# Side-chain replacements in a nanobody modelled against a DUF3791 protein

Target, a DUF3791 domain-containing protein from Oscillospiraceae (possibly a single domain of it): MSRETTEFVIYIINEVANTRGLYPSKVYKVMESTGCISKYLIPFYDVLHSMSSQSVVEDVLEYVTSRGESL

Starting nanobody (VHH): EVQLQASGGGLVQAGGSLRLSCAASGSIRRIGTAAWYRQSPGKERELVAKSALRVTEYADSVKGRFTISNDAAKNTVDLQMNSLKPEDTAVYYCNAELYNPNAPAGDFIDVWGQGTQVTVSS

The two are predicted to dock like this:
């Protein structure tokens, strides 16, 4: 995983955490276990990093919810 | 045991159109992230299009001509191919993450469909 992609993933984890009032470690665990990092954020970095952070946060929340988790 | 079923291939004249479909119909799992690949004789398999949620990406060679779409109601991912060229001739394969929305997180699998032949005559 490139440095730019790693920085983006960390940035989004923290944006979700701030938006939902959660610890980043909780957000990371849920995003990792549902495949949100490996199957969504990383493979689609080129598109996602050009979107607003609010839009990406909404997508992350939808992604994890559809797989049986909540944040 | 869950499988993806790819269909819609065939023979078409240059400039024509085809719609490929990749289905997990009747499965307890839903299609999540998905992609279409193709492989021509003597070449390596290449990515054609991929999708997740509202995001899509395409290979430069097909951009503007092909459209990938996900239909949650039918549990399919389709590839609409327009303005076909002889160089689009290949076996097309779908690949998808299948997840069970009613199971604990982490209940997903990555599967490939069987190939479907697309032949574009000049």

The site was largely helical. It included a hydrophobic patch formed by target Y40, F44 and V47, the acidic residues D46, D59 and E62, and Y63 with the basic residues K39 and R67. The binder's CDR2 lay over the hydrophobic patch and reached target D59, while CDR1 touched target K39 and CDR3 engaged K39, Y63, R67 and the segment from S33 to G35. Residues were numbered sequentially along each chain, not by an antibody scheme.

All structures and effects were computed, and none was measured experimentally. Each design was built on and compared with the baseline, the best sequence up to that point.

## Design 1: E57M

E57M in CDR2 was predicted to improve binding. The glutamate had rested against target F44 and V47, with its negative charge close to target D46. Methionine kept both hydrophobic contacts and also packed against D46. A long, neutral side chain probably suited this edge of the patch by covering it without charge repulsion. This design became the baseline.

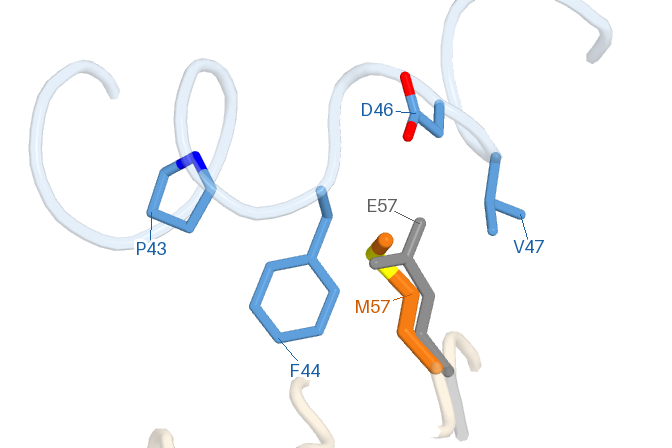
E57M beside target P43, F44, D46 and V47, with the old side chain in gray, the new one in orange and target residues in blue. Each close-up shows one of several predicted models, with close polar atoms joined by dashes; some don't hold up in repeat predictions, and the text doesn't count them.

## Design 2: T33F, G106E and F108E

Together, T33F in CDR1 and G106E and F108E in CDR3 were predicted to be damaging. Binder T33 had only grazed target K39, Y63 and R67, whereas F33 packed against target F44. E106 found no stable partner, and E108 exchanged the ring's packing on target T34 and G35 for a salt bridge with target K39. The new contacts evidently did not offset the costs, which could not be assigned to one replacement. The baseline was retained.

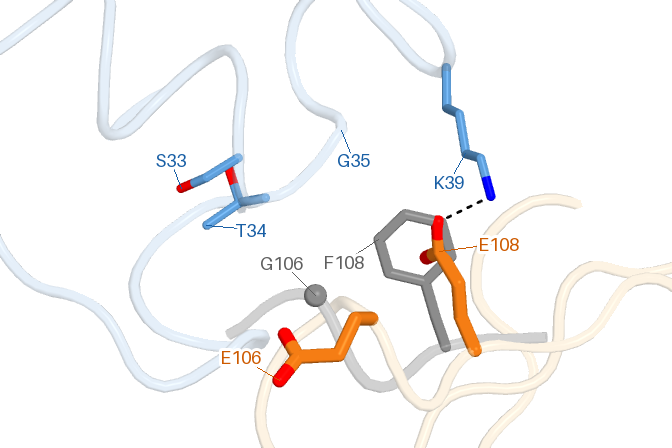
F108E and G106E with target S33, T34, G35 and K39.

## Design 3: S51K, R54L and A103T

The combination of S51K and R54L in CDR2 with A103T in CDR3 was predicted to impair binding severely. The complex could not be modelled with confidence, so the new contacts were unknown. Binder S51 and A103 had been marginal to the interface, but R54 had formed a salt bridge with target D59 and a hydrogen bond to the backbone of target S55. Leucine's side chain can make neither, a plausible but unisolated cause. All three replacements were discarded.

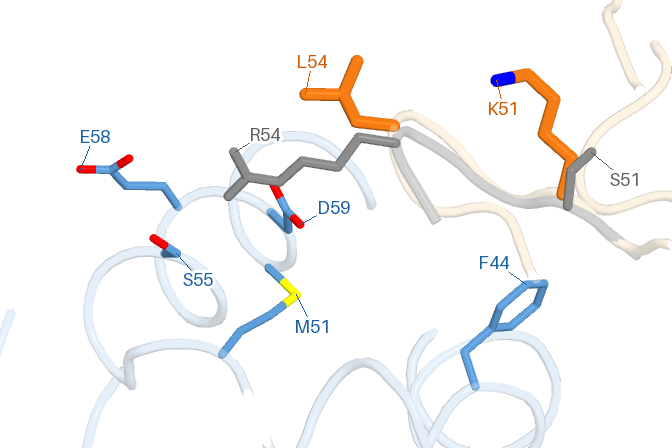
R54L and S51K with target F44, M51, S55, E58 and D59.

## Design 4: T33D

On its own, T33D was predicted to impair binding. In place of threonine's faint contacts, aspartate made a hydrogen bond to target Y63 and a salt bridge with target R67. However, binder K50 lost its hydrogen bond to the backbone of target P43, and binder M57 lost its packing on target D46 and V47. An attractive local charge pair may therefore have come at the expense of how CDR2 was seated. Threonine was kept.

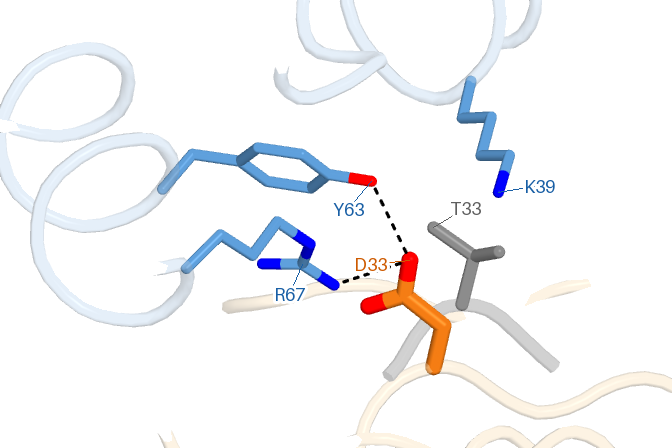
T33D with target K39, Y63 and R67.

## Design 5: K50W, S51I and L53F

K50W, S51I and L53F, all in CDR2, were jointly predicted to be highly damaging. No reliable binding arrangement emerged. In the baseline, K50 had bonded to the backbone of target P43 and lain against F44, while L53 had fitted among target Y40, D59, E62 and Y63. Enlarging three nearby side chains may have overcrowded the loop, although their separate effects were unresolved. The baseline was unchanged.

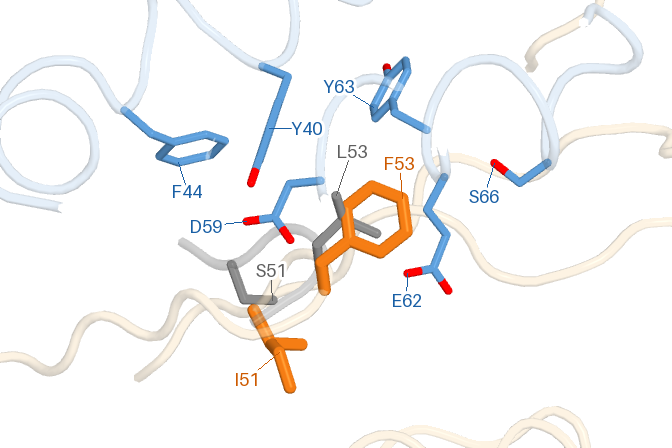
L53F and S51I with target Y40, F44, D59, E62, Y63 and S66.

## Design 6: S51V

S51V was predicted to be advantageous. Serine and valine both made only glancing contact with target F44, so direct contacts did not explain the gain. Valine favors extended backbone conformations and may have supported the strand leading into the CDR2 loop. The replacement joined M57 in the baseline.

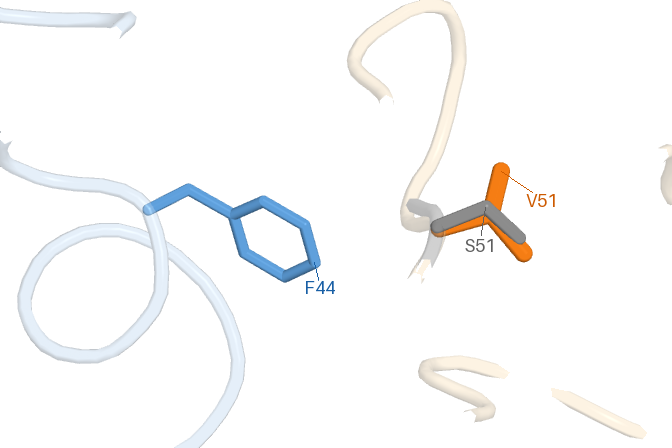
S51V near target F44.

## Design 7: M57T

Replacing binder M57 with threonine was predicted to impair binding. Methionine had spanned target F44, D46 and V47, whereas threonine reached only F44. Since both are neutral, the result suggested that reach mattered here as well as charge. Methionine was retained.

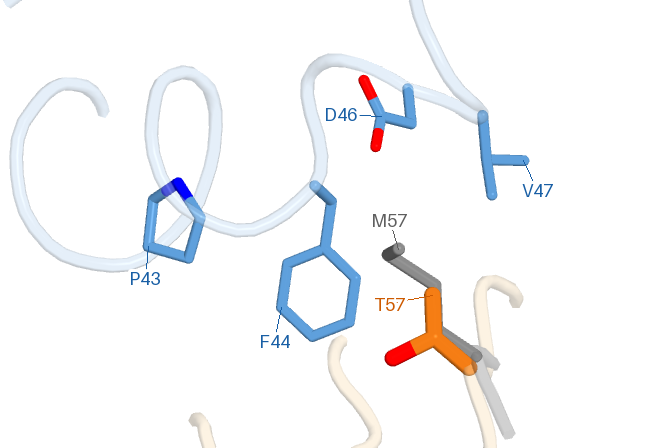
M57T with target P43, F44, D46 and V47.

## Design 8: V51E, V55L and P101S

A large impairment of binding was predicted for V51E and V55L in CDR2 combined with P101S in CDR3. Binder position 51 remained peripheral to target F44. L55 preserved valine's packing on target Y40, F44 and V47 and added L48, while S101 lost proline's slight touch on target S66. Binder T33 shifted from the target K39 backbone and F44 toward Y63 and R67, and binder K50 lost its bond to target P43. This rearrangement may have outweighed the extra packing, but its source was not isolated. The design was set aside.

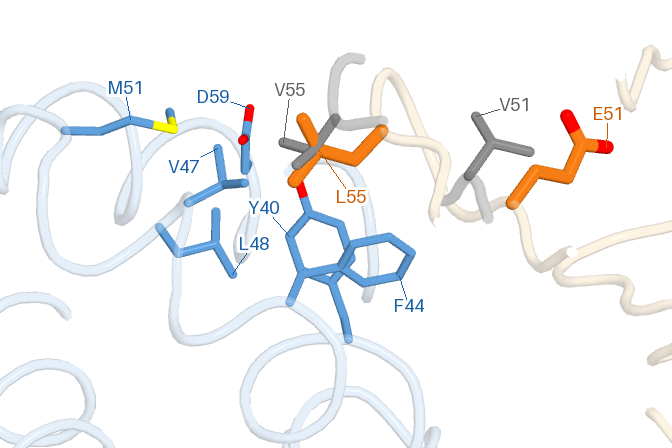
V55L and V51E with target Y40, F44, V47, L48, M51 and D59.

## Design 9: Y99S

The single CDR3 replacement Y99S was predicted to be severely damaging. Tyrosine had packed against target R67, while serine made no persistent contact. Binder F108 picked up R67, but binder V55, E97 and A105 lost packing on target Y40, K39 and E69, respectively. An aromatic ring offers a broad surface to an arginine side chain, and removing it apparently loosened the wider interface. Y99 stayed in the baseline.

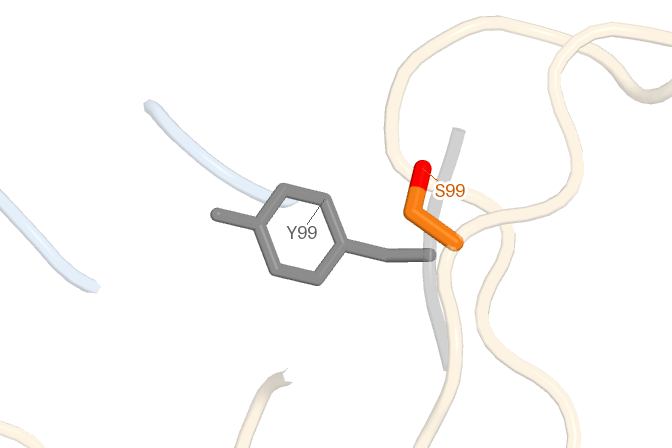
Y99S, with the old binder laid onto the new pose and no target residue close enough to be drawn.

## Design 10: L53V

L53V was predicted to impair binding strongly. Valine still touched target Y40, D59 and Y63 but fell short of E62. Binder T33 and R54 also lost their hydrogen bonds to the backbones of target K39 and S55, and binder V55 exchanged target Y40 for M51. Leucine's extra length probably filled the space between the two tyrosines and helped position its neighbors. It was retained.

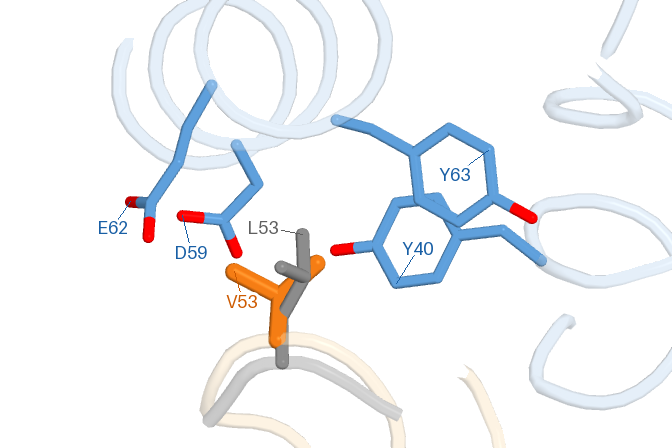
L53V among target Y40, D59, E62 and Y63.

## Design 11: P104R

P104R in CDR3 was predicted to be tolerated, with little net change. Proline had no stable contact with the target, and arginine merely brushed target R67. Binder Y99 gained packing on target S66, while binder E97 lost packing on target K39. Position 104 seemed too peripheral for the added charge to matter much, and the replacement was not adopted.

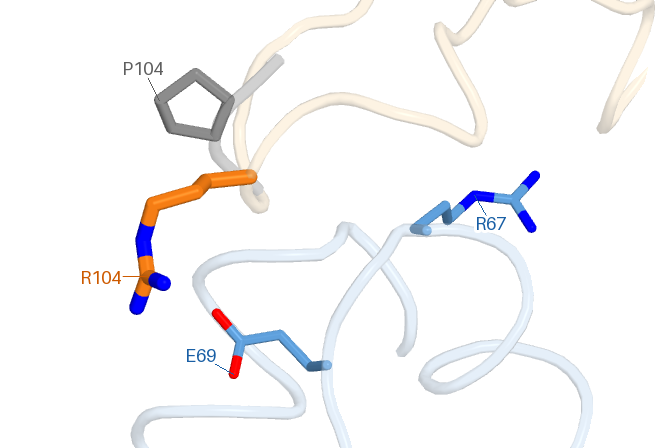
P104R near target R67 and E69.

## Design 12: D110E

Lengthening binder D110 to glutamate was predicted to be neutral. Both residues formed a salt bridge with target K39, whose flexible side chain could presumably accommodate either length. The baseline kept aspartate.

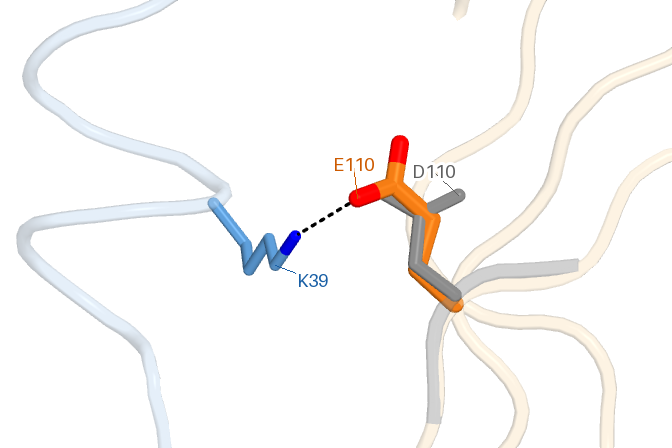
D110E with target K39.

## Design 13: G32D, T33I and Y99V

G32D and T33I in CDR1, together with Y99V, were predicted to be very damaging. D32 turned glycine's marginal contact with target R67 into a salt bridge. I33 packed on target K39, F44 and Y63 but lacked threonine's hydrogen bond to the K39 backbone. V99 still touched R67, with a much smaller surface than tyrosine, and binder V55 lost contact with target Y40. Loss of the hydroxyl at 33 or the ring at 99 could have contributed, as could loss of glycine's flexibility. None was carried forward.

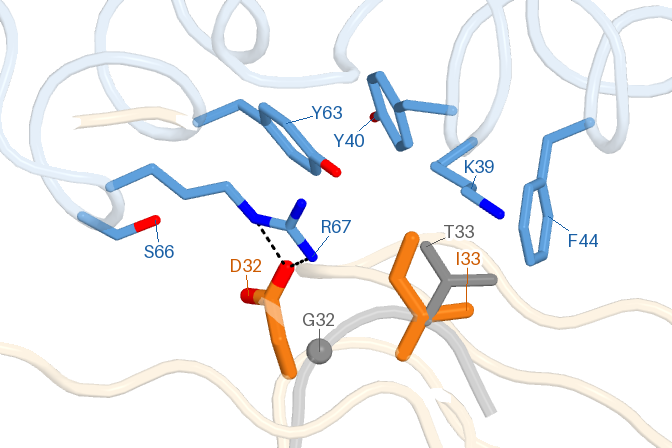
T33I and G32D with target K39, Y40, F44, Y63, S66 and R67.

## Design 14: A52G, M57E and F108T

Combined, A52G, M57E and F108T were predicted to be tolerated, leaving binding about the same. G52 retained little of alanine's packing on target Y40 and F44. E57 gave up methionine's packing and again placed a negative charge near target D46, and T108 lost the ring's contacts with target G35 and K39. Binder R54 traded its bond to target S55 for a salt bridge with target E62. These contacts did not readily explain the neutral result, which suggested that the benefit of M57 depended on context. The baseline was kept.

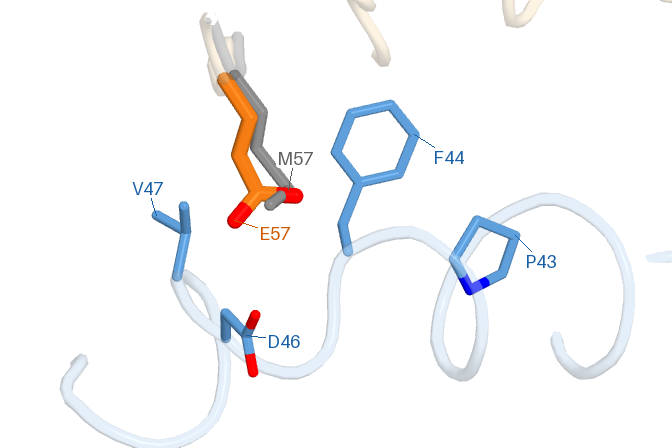
M57E with target P43, F44, D46 and V47.

## Design 15: V55H

For V55H, the prediction was a marked impairment of binding. Histidine formed hydrogen bonds with target Y40 and D59 and packed on Y40, V47 and M51, but lost valine's contact with F44. Binder R54 again exchanged its bond to target S55 for a salt bridge with E62. A larger, polar ring probably fitted the hydrophobic patch poorly, despite its new bonds. Valine remained.

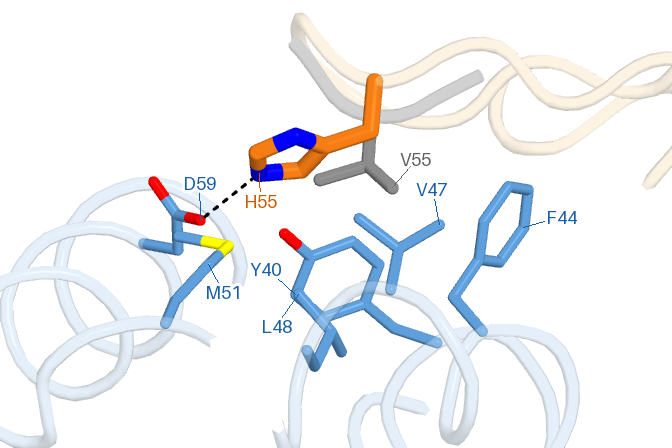
V55H with target Y40, F44, V47, L48, M51 and D59.

## Design 16: T33S, E97D and I109P

T33S, with E97D and I109P in CDR3, was predicted to improve binding. Binder S33 kept its packing and backbone hydrogen bond with target K39 but no longer touched F44. D97 preserved packing on target K39 and the salt bridge with R67, while losing the hydrogen bond to Y63. Neither isoleucine nor proline at 109 had a stable target contact. Binder F108 gained target T34, and binder A105 lost target E69. The contacts offered no clear explanation, though proline may have stiffened CDR3. All three entered the baseline, with no individual credit assignable.

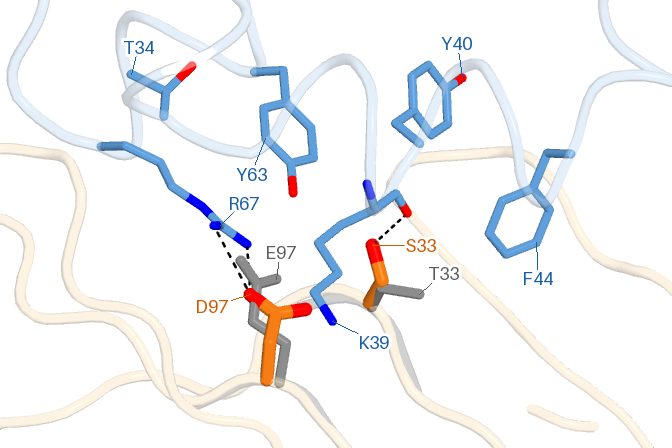
T33S and E97D with target T34, K39, Y40, F44, Y63 and R67.

## Design 17: Y99E

Y99E was predicted to be damaging. Glutamate packed on target R67, as tyrosine had, and added a salt bridge to it, while binder D97 gained one with target K39. However, binder S33 lost both its packing and its hydrogen bond with K39. As with serine and valine, the result was consistent with a need for the ring's bulk, which charge complementarity did not replace. Tyrosine was retained.

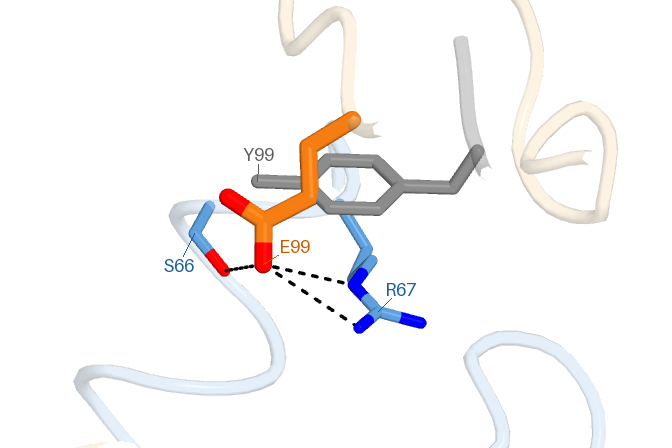
Y99E with target S66 and R67.

## Final design and preferences of the target

Design 16 was the best overall. It carried T33S, S51V, E57M, E97D and I109P, had a confidently modelled interface, and was predicted to bind far better than the starting nanobody.

Final sequence: EVQLQASGGGLVQAGGSLRLSCAASGSIRRIGSAAWYRQSPGKERELVAKVALRVTMYADSVKGRFTISNDAAKNTVDLQMNSLKPEDTAVYYCNADLYNPNAPAGDFPDVWGQGTQVTVSS

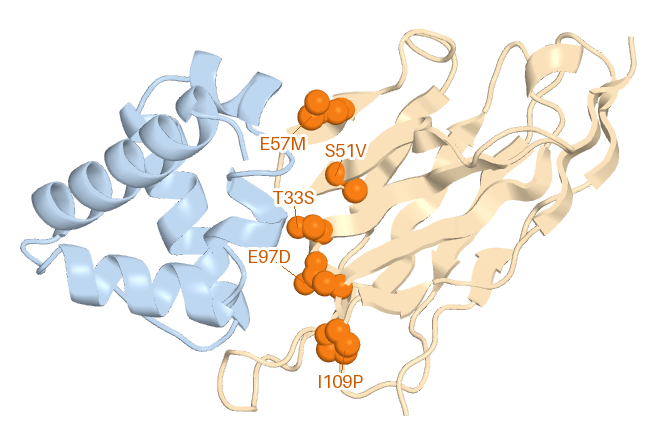
The whole final complex, with the target in pale blue, the binder in pale orange and side chains that differ from the start as orange spheres.

In CDR2, the predictions favored closely fitting nonpolar side chains: leucine at 53 between target Y40 and Y63, valine at 55 on the hydrophobic patch, and valine at 51, probably as support. Long, neutral methionine was preferred at 57 beside target D46, with some dependence on context. Binder K50 and R54 supplied bonds to the target backbone, and R54 paired with target D59, although neither was replaced alone.

Around target K39 and R67, the predictions favored tyrosine at binder position 99 and a small hydroxyl-bearing residue at 33. Acidic residues at 97 and 110 supplied salt bridges, with either length accepted at 110, and position 104 tolerated arginine.

The predictions argued against shortening binder L53 or M57, placing histidine at 55, aspartate at 33, or removing the ring at 99. New salt bridges and hydrogen bonds repeatedly failed to help when existing packing or bonds to the target backbone were lost with them.